Designing a minibinder for alphaproteobacterial DNA polymerase V

The surface the binder covers on DNA polymerase V from Alphaproteobacteria is a group of strands and their neighbouring loops, mixing aromatic, aliphatic and charged side chains. The starting design, an 84-residue minibinder, meets it with its first strand and fourth helix. Nobody has measured binding here; all structures and outcomes come from a structure prediction model.

The target sequence, possibly a single domain, is MGSYQGDDTTGFQSPAQDYVEPVIDLAQLLDLRRPGLYPVRVVGHELRARGIHAGDILIANAAAEPTSGKVCVAFLHGEVILATLNLKDDAWWLTPSKGSPLPVCDDVEIWAIISALVRMRV

The starting binder is SKIYLLPFYQLEKSSPEIRKELAKIVFNDDYSDEEMIEKISELEKKYGVKFTNFPEDYKKYSSSEGKRLFRKFVKPLKYFLKNQ

Predicted complex (target, then binder):
């Protein structure tokens, strides 16, 4: 079974390999192998001011610390929302697509910070 | 009117049977977090699927970070399963 391994075990290196430009590795760029990263699909119309539309795939990082200016996924009274997260006067605020900014307090949980957006049909 | 985030590509494509079994696990109030993690892992092995992107050792409570991330996973999972 293992005798047919076609791997180059002698260390052959062609000059082309030495000078080939790096192939873009989307999984590495998007850090998709880290625990706590979740691809999610936007269903419905949300956060158009940040360029996020229905059908978009977002990479949600549940391990990330809150960072001012980032888009986040939050739970508000048992509902999932997308909002921009801002730090103001030592308190966190969520700005949803519609309505006034909301303080992050009781019944609000920042679940994940959006680290990337993938759109297949531009 | 609300945003629906579907966090789990494999779960989105899974059969209703797999989703029903998963729901029985995550909505069982008698399970501890440890029991729930173990039952989810058993289900993943049973069907050859992964509902999470965690390495297997993160699911075994070998680190506080792994346990914390798994607990953060359960909340959107419950939301997804309720909205099926």
């Amino acid at each position: 079974m293992g005798s047919y391994q076609g791997d180059d075990t002698t260390g052959f290196q062609s000059p082309a390999q030495d000078y080939v430009e790096p192939v873009i590795d989307l999984a590495q760029l998007l850090d998709l192998r880290r625990p706590g990263l979740y691809p999610v699909r936007v269903v419905g119309h949300e956060l158009r001011a940040r360029g996020i539309h229905a059908g978009d795939i977002l990479i949600a990082n549940a391990a990330a610390e809150p960072t001012s200016g980032k888009v986040c996924v939050a739970f508000l009274h048992g509902e999932v929302i997308l909002a921009t997260l801002n730090l103001k006067d030592d308190a966190w605020w969520l700005t949803p697509s519609k309505g006034s900014p909301l303080p992050v307090c009781d019944d609000v949980e920042i679940w994940a910070i959006i680290s990337a957006l993938v759109r297949m049909r531009v | 009117s609300k945003i629906y985030l579907l966090p789990f590509y494999q779960l989105e494509k899974s059969s209703p049977e797999i989703r029903k079994e998963l729901a029985k696990i995550v909505f069982n109030d008698d399970y501890s977090d440890e029991e729930m993690i173990e039952k989810i892992s058993e289900l993943e092995k049973k069907y050859g699927v992964k509902f999470t992107n965690f390495p297997e050792d993160y699911k075994k409570y070998s680190s506080s970070e792994g346990k914390r991330l798994f607990r953060k996973f359960v909340k959107p999972l419950k939301y997804f399963l309720k909205n099926q």

The first variant is K2N, at a binder lysine that only grazes the target's Val43. Given this mutation, the model expects improved binding, and it becomes the running best. Asn2 pairs backbone to backbone with Val43, and packs against and hydrogen-bonds to the target's Leu82. The shorter side chain probably lets this end of the binder settle closer.

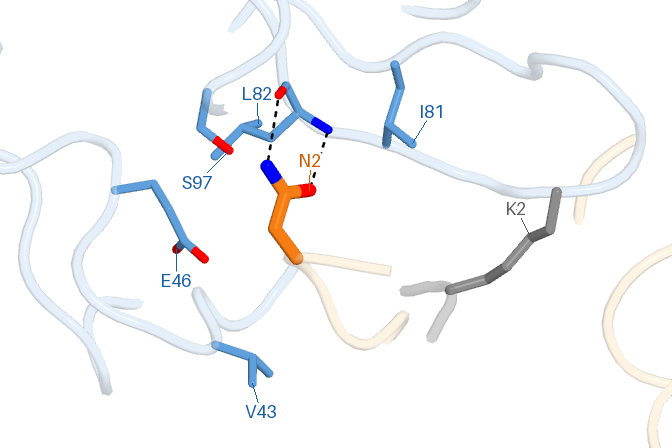
K2N near the target's Val43 and Leu82, with the old binder laid onto the new pose, the old side chain gray, the new one orange and target residues blue. Each close-up shows one of several predicted models, with close polar atoms joined by dashes; some don't hold up in repeat predictions, and the text doesn't count them.

P7S+R68M+K75E replaces a proline resting on the target's Tyr38 and Pro39, an arginine bonded to its Ala63 backbone, and a lysine that lies on its Phe75 and pairs with its Glu109. With these included, the binder is predicted to fall far below the running best. The model cannot place it reliably. A glutamate facing Glu109 may be repelled, but any of the mutations could be responsible.

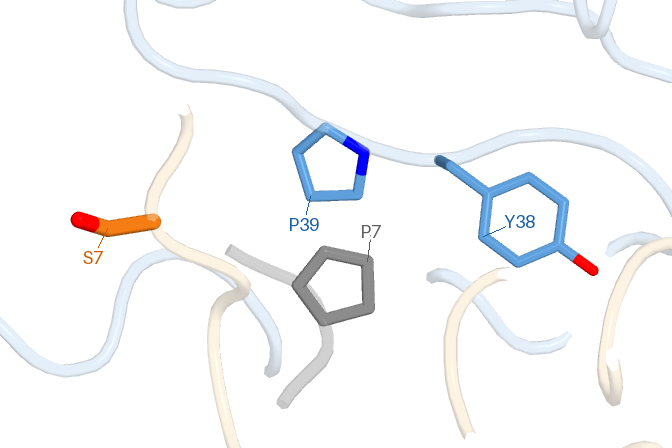
P7S, laid onto the earlier pose, beside the target's Tyr38 and Pro39.

In K72N+F73M, the original lysine touches the target's Ala62 and hydrogen-bonds with Trp111, while the phenylalanine lies against Tyr38. Here predicted binding gets worse. Asn72 reaches Ala62 but keeps only its own backbone's bond to Trp111, and Met73 hardly meets Tyr38. Lost reach or lost aromatic packing could explain the decline.

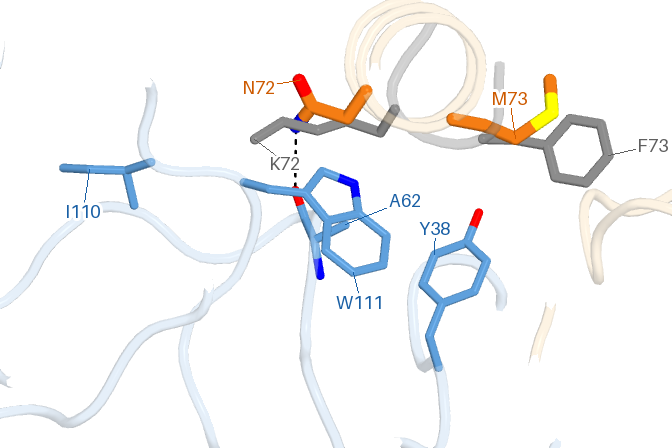
K72N+F73M with the target's Tyr38, Ala62 and Trp111.

R68K+F73W alters the arginine bonded to the target's Ala63 and the ring against its Tyr38. The model expects diminished binding. Trp73 still meets Tyr38, but Lys68 loses the bond and merely brushes the target's Glu65. Arginine's longer reach may matter, although the bulkier tryptophan could also be at fault.

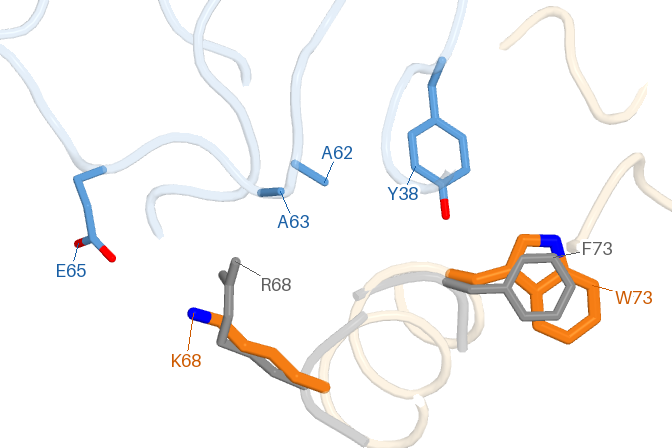
R68K+F73W with the target's Tyr38, Ala63 and Glu65.

N53G removes a binder loop side chain with no lasting target contact. With it, the binder is predicted to outbind the running best, and the mutation is kept. Gly53 just reaches the target's Tyr38, while the binder's Phe73 loses its packing there. The contacts explain little; glycine may allow an easier loop shape.

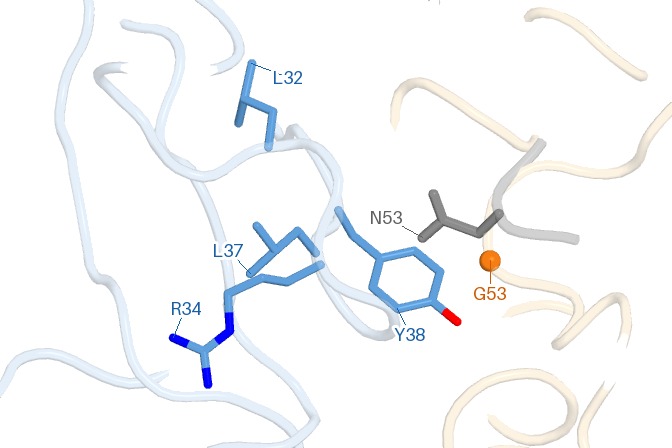
N53G near the target's Arg34 and Tyr38.

Y4E+P76L changes a strand tyrosine whose backbone pairs with the target's Arg41, and a helix proline against its Trp111. Predicted binding gets better, and both mutations carry forward. Glu4 keeps the pairing and adds a salt bridge to Arg41, while Leu76 spans Tyr38 and Trp111. Charge matching, fuller hydrophobic packing and a more regular helix are all plausible contributors.

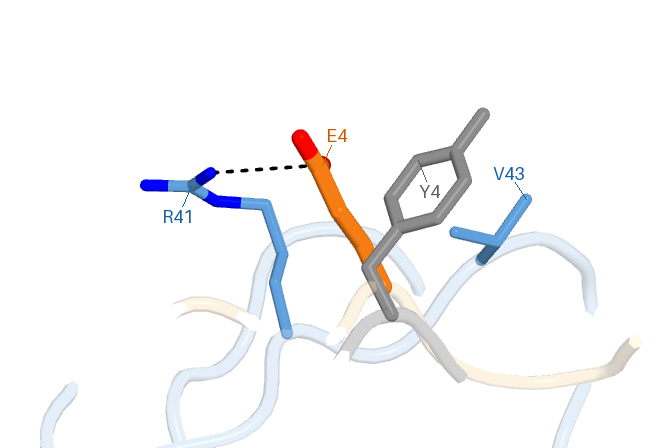
Y4E beside the target's Arg41 and Val43.

E4Y+L5P+L76F replaces that glutamate, a leucine skimming the target's Pro39 and Val40, and the leucine on its aromatic rings. The model expects essentially unaltered binding, so the running best stands. Tyr4 gives up the salt bridge, Pro5 remains peripheral, and Phe76 extends its packing to the target's Val80. A gain may be offsetting a loss.

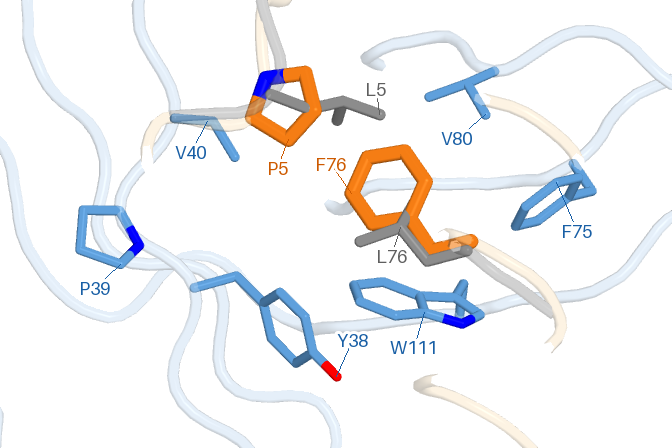
L5P+L76F with the target's Tyr38, Pro39, Val40, Val80 and Trp111.

E4W+K75W swaps out the binder residues that form salt bridges with the target's Arg41 and Glu109. This variant is predicted to underperform the running best. Trp4 keeps its backbone pairing and Trp75 lies on the target's Phe75, but both bridges vanish, as does the backbone bond from the binder's Leu6 to the target's Pro39. Bulk seems a poor substitute for these charges taken together.

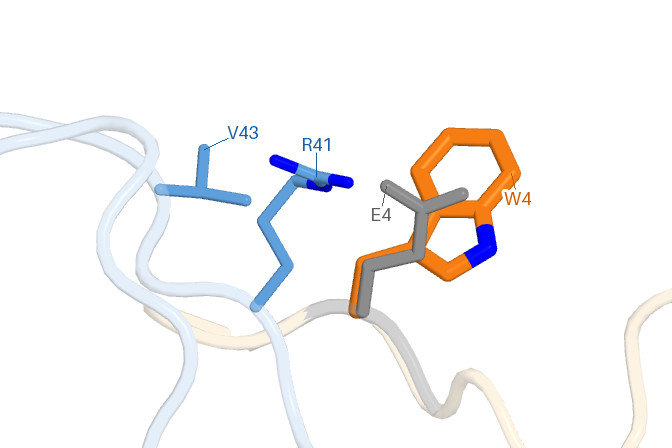
E4W beside the target's Arg41 and Val43.

L76E alone changes the leucine packed on the target's Tyr38 and Trp111. Predicted binding gets far worse. Glu76 touches the same rings, so the likely cost is chemical: a carboxylate gives up water to sit in a hydrophobic site.

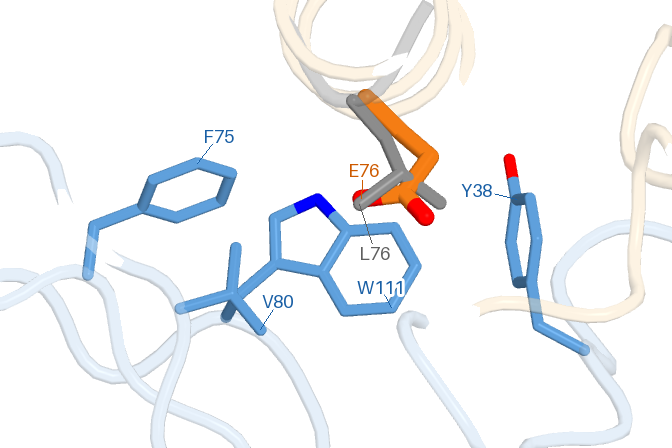
L76E among the target's Tyr38, Phe75, Val80 and Trp111.

Y61F+E65K alters a binder tyrosine on the target's Pro35 and a glutamate that scarcely reaches its Ala63. The model expects about the same binding, and neither mutation is kept. Phe61 still covers Pro35, suggesting the hydroxyl is dispensable, and Lys65 finds no steady partner.

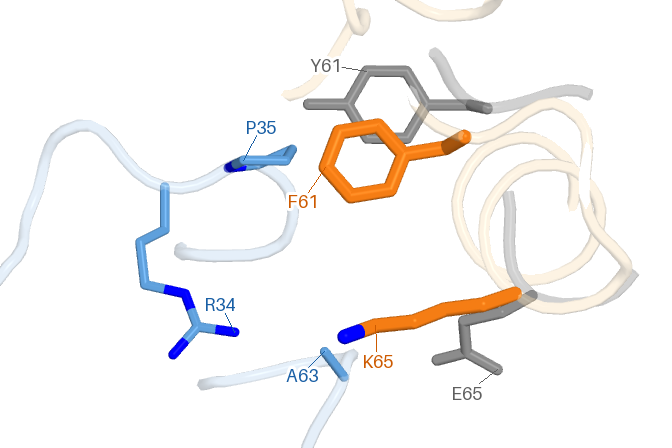
Y61F+E65K with the target's Arg34, Pro35 and Ala63.

E4D shortens the acid paired with the target's Arg41. The binder is predicted to track the running best closely, and Glu4 stays. Asp4 preserves the backbone pairing and salt bridge and also touches the target's Val43, so either length appears to serve.

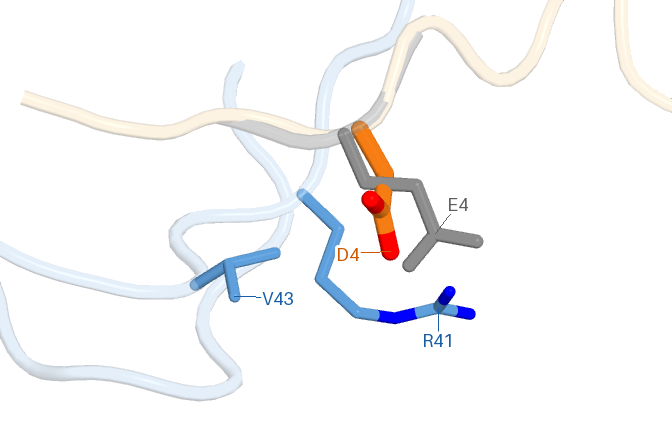
E4D beside the target's Arg41 and Val43.

S1F+L69Y+L76Q replaces a serine lightly touching the target's Val43 and Val80, a leucine on its Ala62 and Ala63, and the leucine on its Tyr38 and Trp111. Predicted binding drops steeply. No dependable pose emerges. A polar Gln76 may suffer as Glu76 does, though either new ring could also crowd the interface.

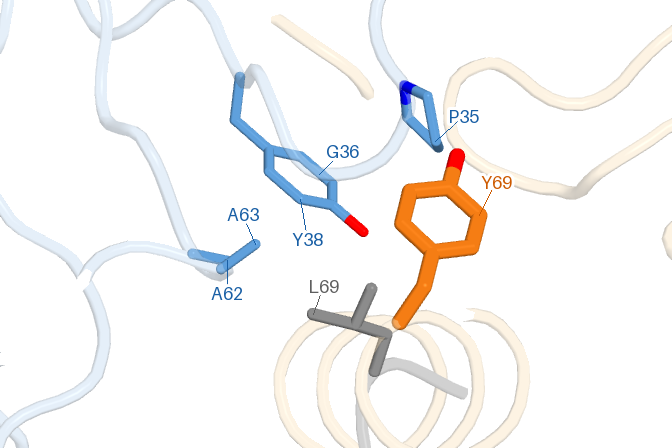
L69Y with the target's Pro35, Tyr38, Ala62 and Ala63.

Y9E+T52D+L69I changes two binder residues without steady target contacts, plus the leucine on the target's Ala62 and Ala63. The model expects improved binding, and this becomes the running best. Ile69 packs on Pro35 and Ala63, Glu9 grazes Arg41, and Asp52 stays clear of the target. The binder's Gly53 and Phe73 both engage Tyr38, while its Leu76 slips off that ring. Better fit or added negative charge may help, but the effects cannot be separated.

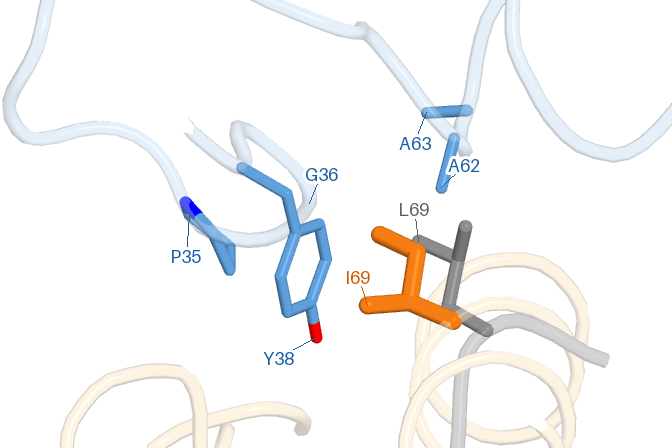
L69I with the target's Pro35, Tyr38, Ala62 and Ala63.

L5S+E65R replaces the leucine skimming the target's Pro39 and Val40, and the binder's Glu65, which now forms a salt bridge with the target's Arg34. The variant is predicted to trail the running best. Ser5 loses contact and Arg65 only brushes the target's Ala63. Charge reversal may cost more now than with E65K, when there was no bridge to break, but Ser5 could contribute too.

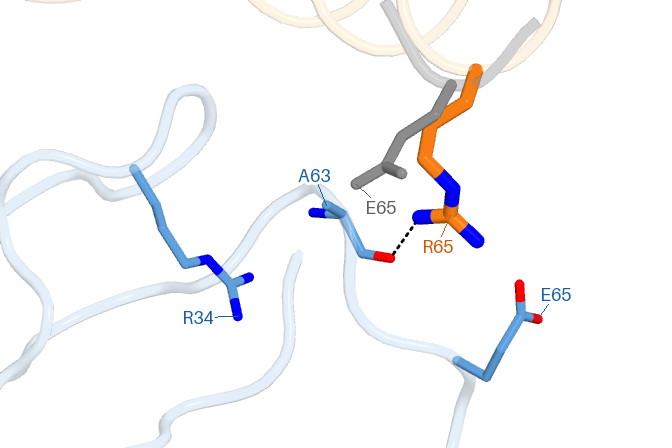
E65R near the target's Arg34 and Ala63.

L6Y+Y61E+K72Y alters a leucine that pairs with the target's Pro39 backbone and packs on Pro39, Val40, Arg41 and Ile57, the tyrosine on its Pro35, and the lysine bonded to its Ala62 and Trp111. Predicted binding gets worse. Tyr6 bonds to Arg41 but loses the backbone pairing, Val40 and Ile57. Glu61 leaves Pro35, and Tyr72 packs more widely without the hydrogen bonds. Any of these losses could matter.

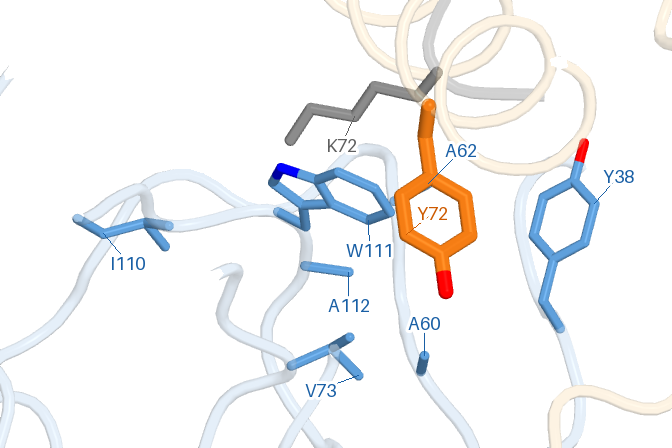
K72Y among the target's Tyr38, Ala62, Trp111 and Ala112.

E56K+D57N changes binder loop acids that have no steady target contact. The model expects little difference, and the running best is retained. The replacements also stay off the target, which probably explains the indifference.

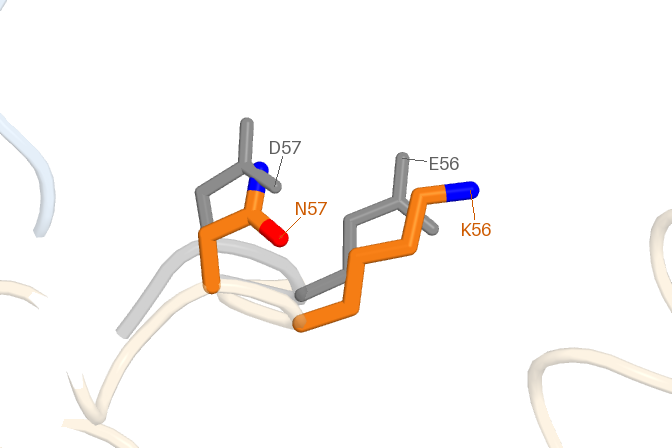
E56K+D57N, with no target residue close enough to draw.

The best design overall carries K2N+Y4E+Y9E+T52D+N53G+L69I+P76L. It has a confidently modelled interface and is predicted to bind far better than the start.

Its sequence is SNIELLPFEQLEKSSPEIRKELAKIVFNDDYSDEEMIEKISELEKKYGVKFDGFPEDYKKYSSSEGKRIFRKFVKLLKYFLKNQ

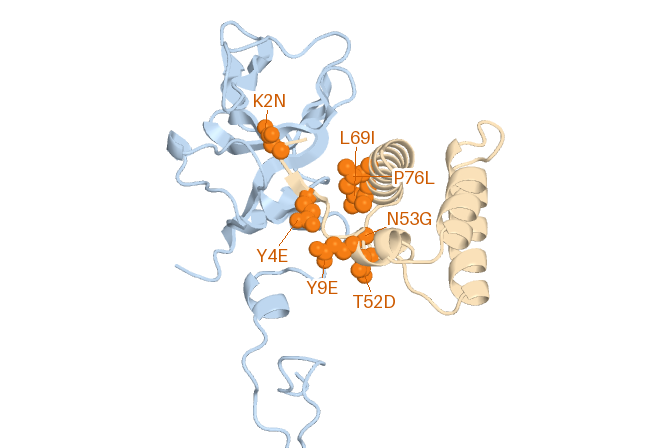
The final complex, with the target pale blue, the binder pale orange and side chains that differ from the start as orange spheres.

The predictions favor a binder that pairs its backbone with the target's Pro39, Arg41 and Val43 through Leu6, an acid at position 4, and Asn2. Alongside, the binder's Ile3, never varied, and Leu6 supply aliphatic packing around the target's Val40. Pro7 and Gly53 sit by the target's Tyr38, and a ring at binder position 61 covers its Pro35.

On the helix, the predictions favor a hydrophobic residue at position 76, leucine or perhaps phenylalanine, against the target's Trp111, with Ile69 on its Pro35 and Ala63, Phe73 on its Tyr38, and Tyr79 on its Phe75 and Val80. Arg68 and Lys72 provide long hydrogen-bond donors for the target's backbone, while the binder's Lys75 and Glu65 complement the target's Glu109 and Arg34. Most of these preferences rest on combined mutations. The clearest thing to avoid is an acid at position 76; more tentatively, avoid other polar residues there, reversing established salt bridges, and trading hydrogen bonds for aromatic bulk.